The site on this target, an HTH LuxR-type domain-containing protein from Tessaracoccus, posed a mixed chemical problem. Its helices and loops offered small apolar residues and backbone groups, interspersed with arginines and acidic residues. A binder had to cover the apolar surface while accommodating the charges around it.

The target sequence was: MGQRLARYPGLVVAPNPVAGGVDGALTRRQREVLQALAEGGTMADVARRLVVSTETVRSTAKAAYKRLGAGDRAGALAIARARGLI

The starting binder, a nanobody, was: QVQLVESGGGSVQAGGSLRLSCAASGSSVSFKFNGWYRQAPGKQRELVAAIDGRNNTYYADFVKGRFTISRDNAKNTVYLQMNSLKPEDTAVYYCKAAEVDGSTGRFSDEYWGQGTQVTVSS

Modelled complex:
């Protein structure tokens, strides 16, 4: 196990929780937004599912992309999956 | 049918350098995700570095500027230059290549190498 979440395919939450922790890499809300985006759909679709404004989804996603070092949705989601964050 | 072959691993003293290569055969299509992972004994496999189709790069925090991922599309090869190696970098290193869905980030057409051992002694 380790962290968090059980089905990780051999990915590890880093030992020194990745410099302030994997917890510090994404906020809970950022993770929720990325998870919802990862299931598909537009920003508006995700906003409806999460019961927030579309602008809230966009700003939260943008902040998450920055934390992951990604330039766009596809890259951010791929990195998040590769790290086991979603 | 794509095959990934890692090379460049070996033993080195702390502070040394190694360059890992991951050569893809059987396809001329460049992948939207190329990554290096590592797995130390008793630990889970973890992402070290990744490069996408637009050359955006990701590095795990433990890399701290010591490693550089790069890609040569003409040779269908992805590299990991590893400098200032430390004993904690000792692991089997695996390369991954995959397509990425633009909407979901989900990997498809995933390929993994068989791994190359890196051993760093103090």
């Amino acid at each position: 196990m380790g962290q968090r979440l059980a089905r990780y395919p051999g990915l590890v939450v880093a030992p020194n929780p990745v410099a302030g922790g994997v917890d510090g890499a994404l906020t809970r809300r950022q993770r929720e937004v990325l998870q919802a985006l990862a299931e598909g759909g537009t920003m508006a679709d995700v906003a409806r599912r999460l019961v927030v404004s579309t602008e809230t989804v966009r700003s939260t996603a943008k902040a998450a992309y920055k934390r992951l070092g990604a330039g766009d949705r596809a890259g951010a989601l791929a990195i998040a999956r590769a790290r086991g964050l979603i | 049918q794509v095959q990934l072959v890692e090379s460049g691993g070996g033993s080195v003293q702390a502070g040394g350098s190694l360059r890992l290569s991951c050569a893809a055969s059987g396809s001329s299509v460049s992948f939207k995700f190329n990554g290096w992972y590592r797995q130390a004994p008793g630990k889970q496999r973890e992402l070290v570095a990744a490069i996408d189709g637009r050359n955006n790069t990701y590095y795990a925090d433990f890399v701290k500027g010591r490693f550089t991922i790069s890609r040569d599309n003409a040779k269908n090869t992805v590299y990991l230059q590893m400098n200032s190696l430390k004993p904690e970098d000792t692991a089997v290193y695996y390369c991954k290549a995959a397509e990425v869905d633009g909407s979901t980030g989900r990997f498809s057409d995933e390929y993994w190498g068989q791994g190359t051992q890196v051993t760093v002694s103090s």

Residues were numbered sequentially along each chain, without an antibody numbering scheme. All structures and changes in binding described here were predicted, and none was measured. Each candidate carried two mutations and was compared with the template, the best design up to that point.

Y58T with S103R was predicted to come out ahead of the starting design. In CDR2, Tyr58 had packed against target Ile79 and Arg83, hydrogen-bonding to the latter. In a shifted pose, the shorter threonine kept Ile79 and bonded to the backbone of target Leu68. In CDR3, Arg103 retained the serine's backbone hydrogen bond to target Arg73 and reached target Gly40. The new contacts apparently outweighed having two arginines close together, and this candidate became the template.

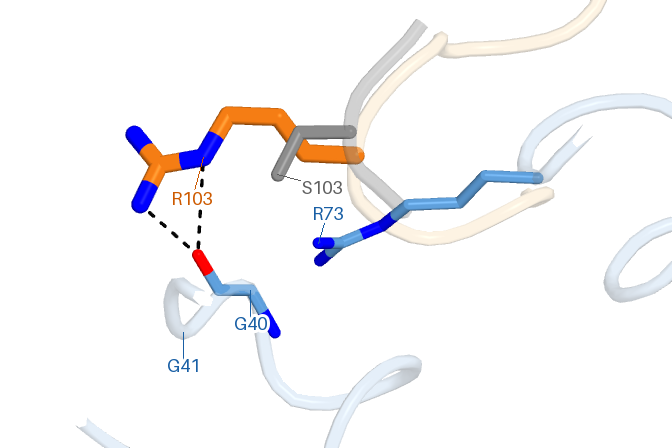
S103R beside target Gly40, Gly41 and Arg73, with the old side chain in gray, the new one in orange and target residues in blue. In every panel, a dashed line is a polar contact in that particular model; the text goes by what most predictions agree on, which may be fewer bonds.

The computed consequence of R103K with F107P was a large loss. No reliable pose emerged, so nothing could be said of the new contacts. Lysine preserved the charge at 103, whereas proline removed the CDR3 ring that had covered target Ala78 and Ala82 and constrained the backbone. Proline was thus the likelier cause, though it was not tested alone.

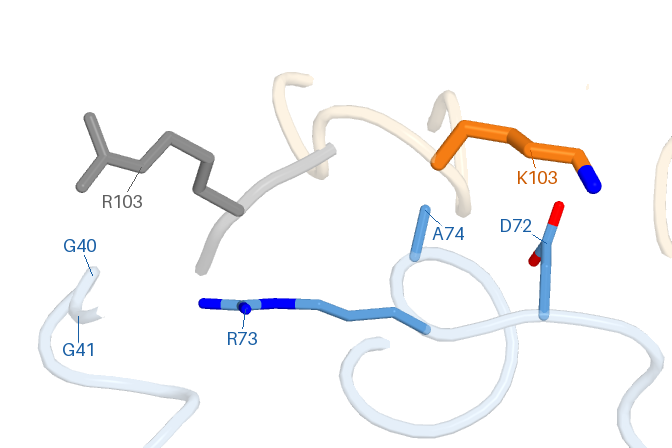
R103K overlaid on the template's pose, near target Gly40, Asp72 and Arg73.

Modelling F33I with D101S suggested much poorer binding, again without a credible pose. Phe33 in CDR1 had rested on target Ala82, while Asp101 in CDR3 only grazed target Ala74. Such sparse contacts did not explain the size of the loss.

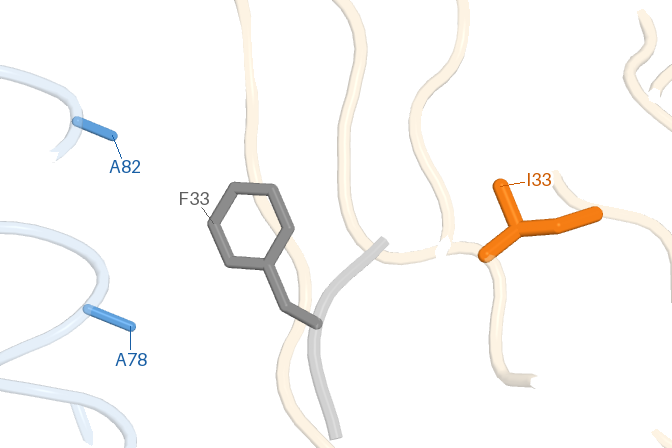
F33I overlaid on the template's pose, near target Ala78 and Ala82.

Set against the template, the D52L and G102S variant was predicted to be superior. Asp52 in CDR2 had bonded to the backbone of target Gly71, but lay near the like charge of target Asp72. Leucine removed that charge and packed against target Ala70, Gly75 and Ile79, an apolar patch that plausibly suited it better. Ser102, like the glycine before it, hardly met the target. As the pose shifted, binder Tyr59 gained a backbone hydrogen bond to target Arg83, and binder Phe107 left target Ala82. Both mutations were carried forward.

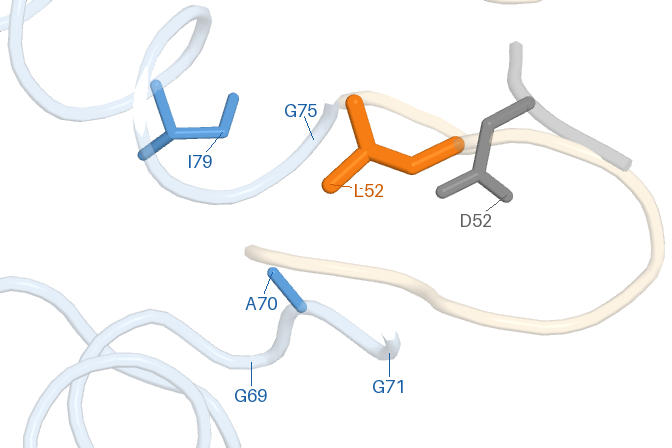
D52L among target Ala70, Gly71, Gly75 and Ile79.

K32L with T58F was expected to fall behind the template. Lys32 in CDR1 had formed a salt bridge with target Asp72, which leucine exchanged for contact with target Leu5. Phe58 packed on target Ile79 and Arg83 but had no hydroxyl to offer the Leu68 backbone. The binder moved, and new packing elsewhere evidently failed to compensate for the lost polar interactions.

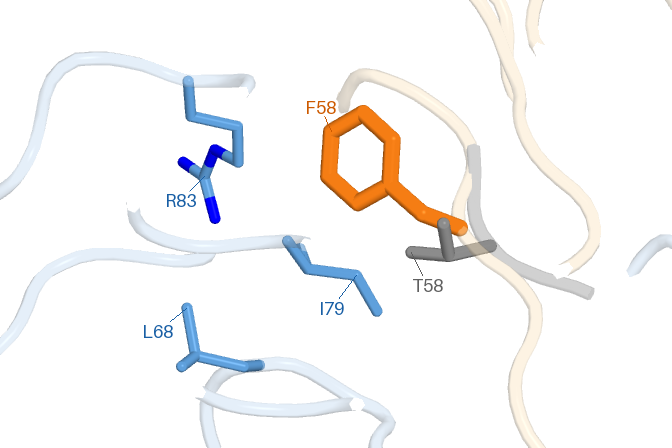
T58F near target Leu68, Ile79 and Arg83, with the old binder overlaid on the new pose.

For L52I with G105A, the prediction was a large loss. Ile52 kept target Ile79 but traded Ala70 and Gly75 for Ala78. Gly105 in CDR3 had lain lightly against target Ala74, Leu77, Ala78 and Arg81; alanine packed on Leu77 and Ala78 and made a backbone hydrogen bond to Arg81. In the altered pose, however, binder Thr58 lost its hydrogen bond and binder Val100 its packing. Even modest changes of shape seemed able to unseat the binder.

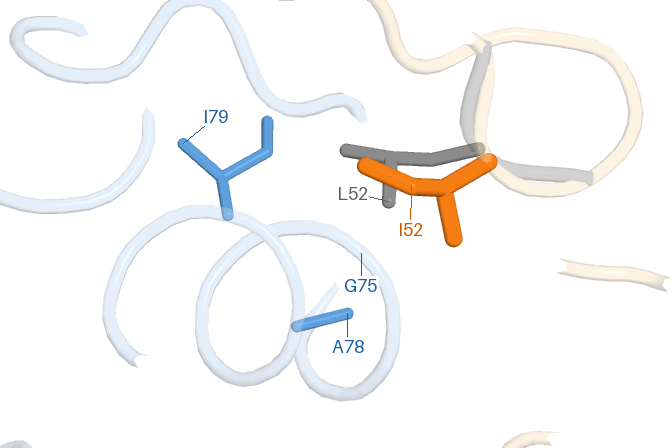
L52I near target Gly75, Ala78 and Ile79, with the old binder overlaid on the new pose.

Calculations on T104F with R106G pointed to much weaker binding. Phe104 kept the threonine's backbone hydrogen bond to target Arg81 but packed on target Gly40 instead of Ala38. Glycine removed a positive charge near Arg81, along with the packing against it, and may have loosened CDR3. The pose shifted, and binder Leu52 and Asn56 both left target Ala70.

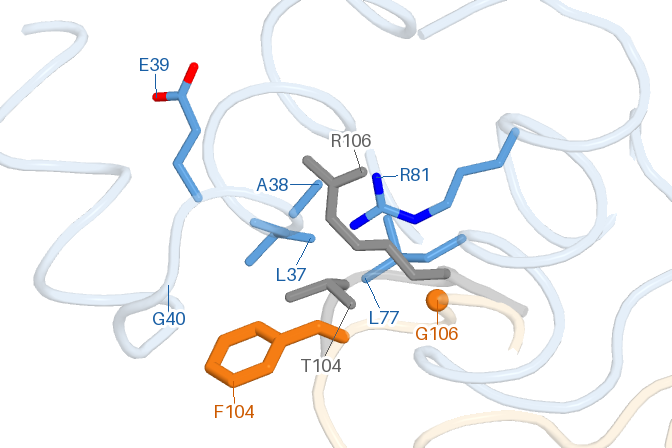
T104F and R106G near target Ala38, Gly40 and Arg81.

The Y59V and R106E variant compared favorably with the template in predicted binding. Val59 in CDR2 gave up the backbone hydrogen bond to target Arg83. Glu106 packed against target Arg81 as the arginine had, but with the opposite charge, and binder Phe107 regained target Ala82. No salt bridge appeared, so relief of repulsion was the more plausible explanation. This pair entered the template.

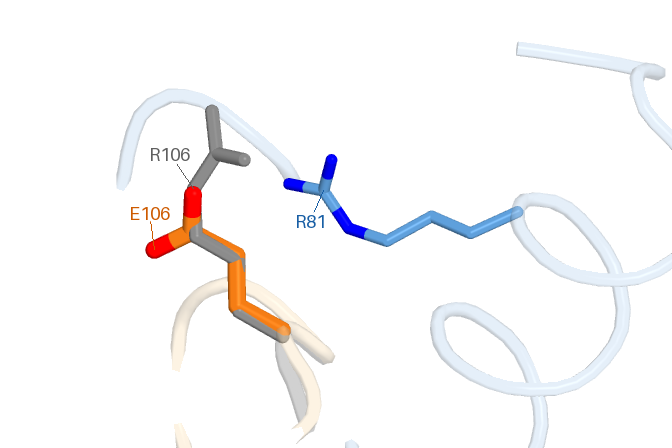
R106E beside target Arg81.

A50L with G105M was predicted to finish far behind. Leu50 in CDR2 packed on target Ile79, which the alanine had scarcely reached, and Met105 packed on target Ala74 and Leu77, with a backbone hydrogen bond to Arg81. Yet the binder shifted, breaking the Lys32 salt bridge and drawing its Leu52 off target Ala70 and Gly75. The added bulk probably displaced more useful contacts than it created.

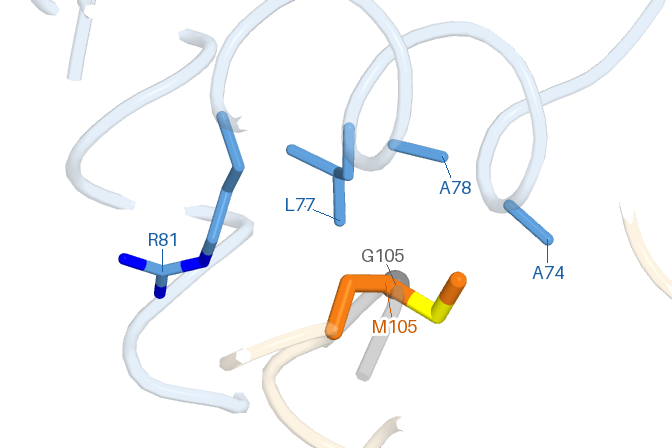
G105M among target Ala74, Leu77, Ala78 and Arg81.

K32S with E106R brought a computed loss. Ser32 made no lasting contact where lysine had paired with target Asp72, and Arg106 restored the like charge beside target Arg81. With no other contacts changing, the result was consistent with charge complementarity mattering at one or both positions.

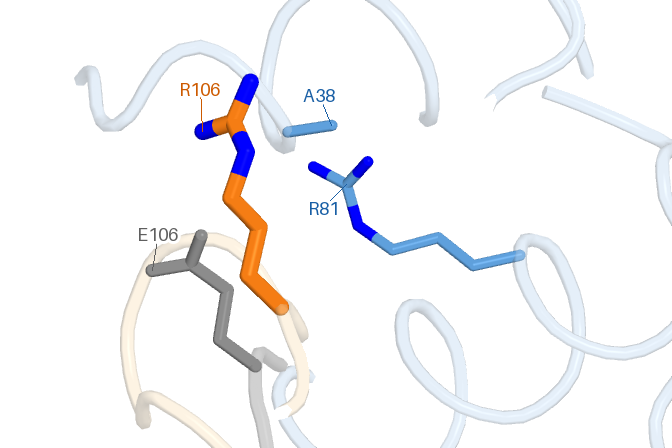
E106R near target Ala38 and Arg81.

Modelling V100S with D101T indicated far poorer binding and gave no dependable pose. Val100 in CDR3 had covered target Ala74 and Ala78, whose methyl groups would be poorly served by a hydroxyl. However, both candidates lacking binder Asp101 had lost their pose, so a role for it in shaping the loop remained possible.

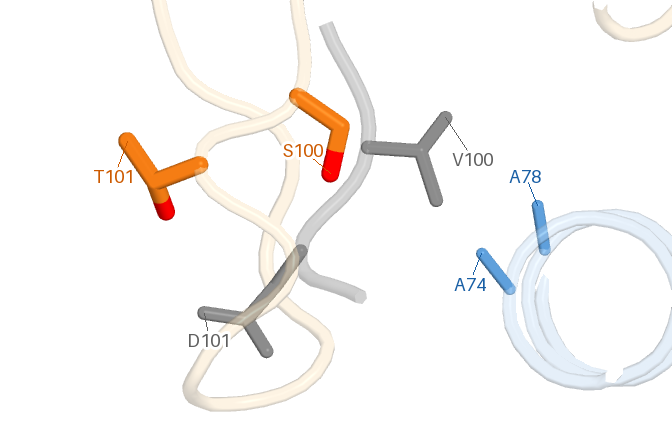
V100S and D101T overlaid on the template's pose, near target Ala74 and Ala78.

The R103Y and T104K variant was predicted to be inferior to the template. Both positions kept their backbone hydrogen bonds. Tyr103 packed on target Gly41 and Arg73 but lost the hydrogen bond that arginine by then made to the Gly40 backbone. Lys104 touched target Ala38 and Gly40 while bringing positive charge to the neighborhood of Arg81, against which binder Glu106 no longer packed. Either change could have been responsible.

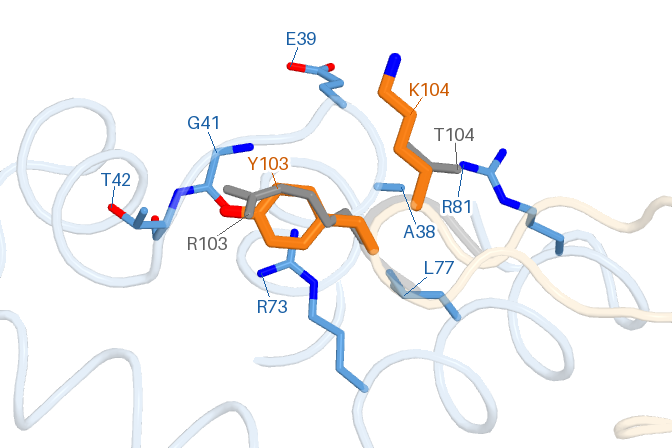
R103Y and T104K near target Ala38, Gly41, Arg73 and Arg81.

N56F with F107Y was expected to trail the template. Phe56 in CDR2 kept the asparagine's contact with target Ala70 and added Gly71. Tyr107 stayed on target Ala78 and bonded to its backbone, but left Ala82, now contacted by framework Leu47. The contacts gave no clear reason for the loss.

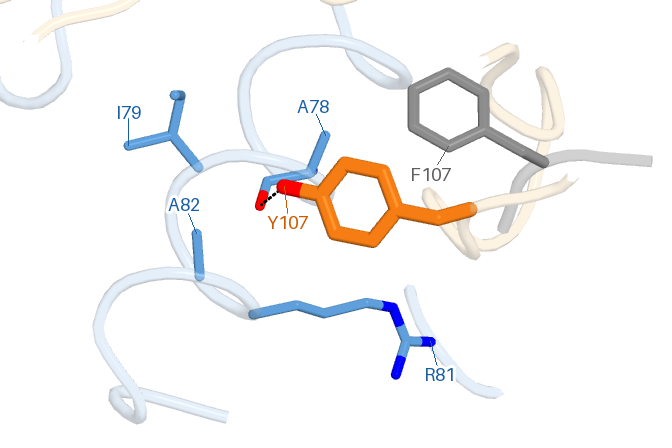
F107Y near target Ala78 and Ala82.

The predicted effect of T57I with T58M was a large loss. Position 57 remained marginal to target Gly69. Met58, like the aromatic residues before it, packed on target Ile79 and Arg83 without bonding to Leu68. The accompanying shift cost the Lys32 salt bridge and some packing by binder Leu52 and Glu106, suggesting that the small, polar threonine had helped to position the whole binder.

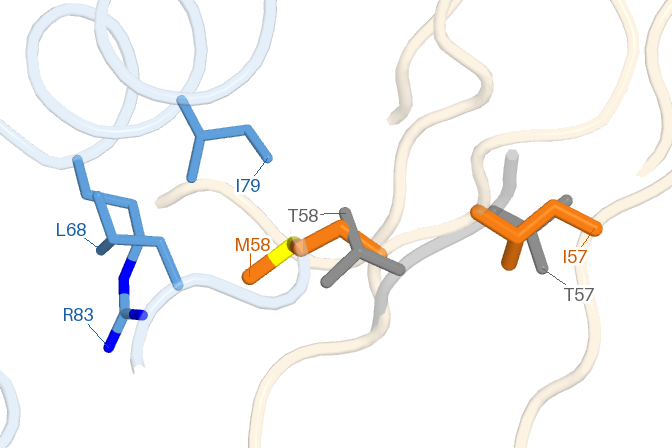
T58M and T57I near target Leu68, Ile79 and Arg83, with the old binder overlaid on the new pose.

Calculations on T104W with F107M suggested much poorer binding. Tryptophan, like phenylalanine earlier, kept the backbone hydrogen bond to target Arg81 but lay on Gly40 instead of Ala38. The flexible Met107 only brushed target Ala78 and Ala82, which a flat ring had covered. The pose moved, and binder Glu106 lost its packing.

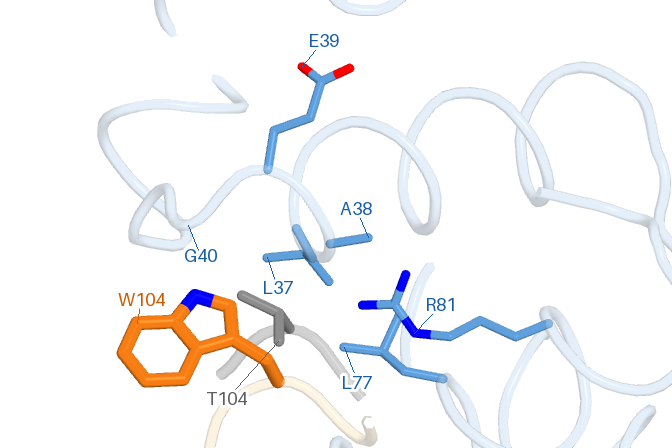
T104W near target Ala38, Gly40 and Arg81.

Against the template, the V100F and G105F variant was computed to be far inferior. Phe100 met the same target alanines as valine, while Phe105 reached target Ala38, Arg73, Ala74 and Leu77 and bonded through its backbone to Arg81. Binder Glu106 even gained a salt bridge to Arg81. The shifted pose nevertheless sacrificed the Lys32 salt bridge and the backbone hydrogen bond from binder Arg103 to target Arg73, as though the rings could not fit the original arrangement.

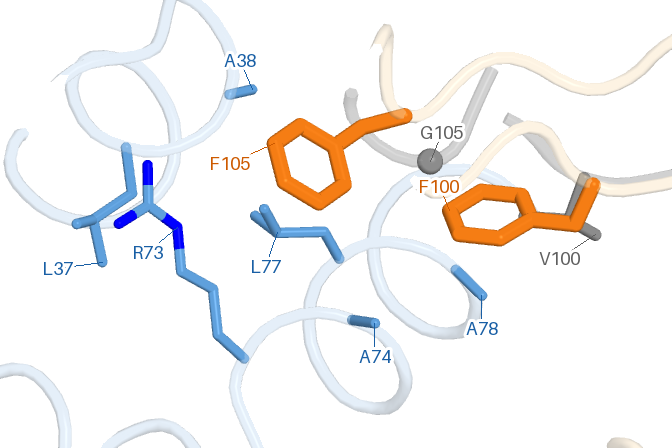
G105F and V100F near target Ala38, Arg73, Ala74, Leu77 and Ala78, with the old binder overlaid on the new pose.

A50R with G105D was predicted to fall far behind, and no reliable pose was obtained. Both mutations put charged side chains where very small residues had faced largely apolar target surface, at Ile79 and around Leu77. Crowding and the cost of burying charge were plausible causes.

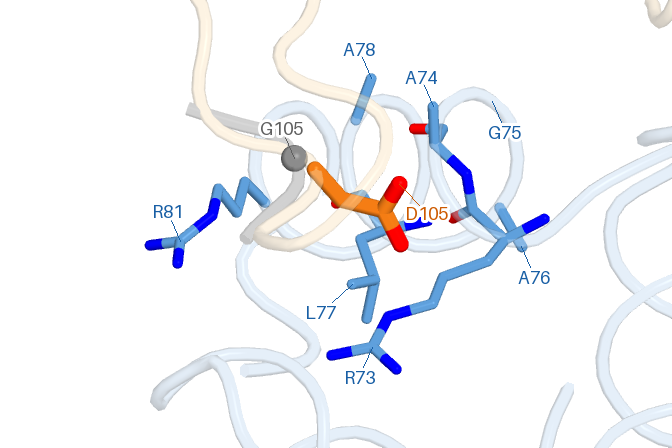
G105D overlaid on the template's pose, near target Ala74, Leu77, Ala78 and Arg81.

The best design therefore carried D52L, Y58T, Y59V, G102S, S103R and R106E. It was predicted to bind far better than the starting nanobody, with a confidently modelled interface.

Its sequence was: QVQLVESGGGSVQAGGSLRLSCAASGSSVSFKFNGWYRQAPGKQRELVAAILGRNNTTVADFVKGRFTISRDNAKNTVYLQMNSLKPEDTAVYYCKAAEVDSRTGEFSDEYWGQGTQVTVSS

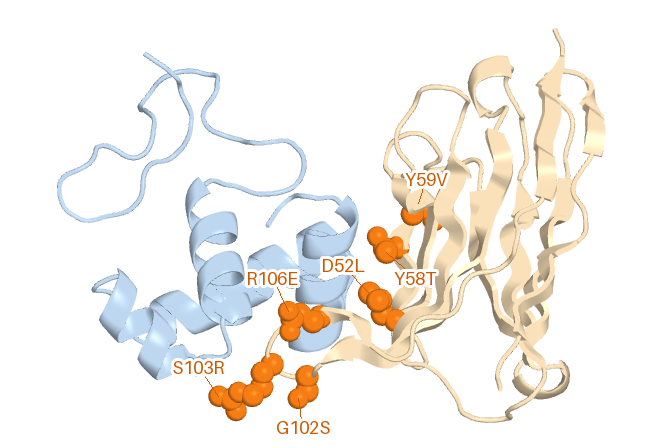
The final complex, with the target in pale blue, the binder in pale orange and side chains differing from the start as orange spheres.

Because mutations came in pairs, the preferences of single positions remained inferences. The predictions favored apolar coverage of the target surface from Ala70 to Ala82, supplied by leucine at binder position 52, valine at 100 and phenylalanine at 107, with Asn56 at the edge. They favored polar anchors around this patch: Lys32 paired with target Asp72, Thr58 bonded to the Leu68 backbone, Arg103 engaging Gly40 and Arg73, and a compact Thr104 on Ala38 with its backbone bonded to Arg81. Beside target Arg81, glutamate at 106 was preferred to arginine. The predictions disfavored acidic charge at 52, large side chains at 58 and 104, replacement of Asp101, and any enlargement of Ala50 or Gly105, where additional contacts repeatedly came at the expense of the existing fit.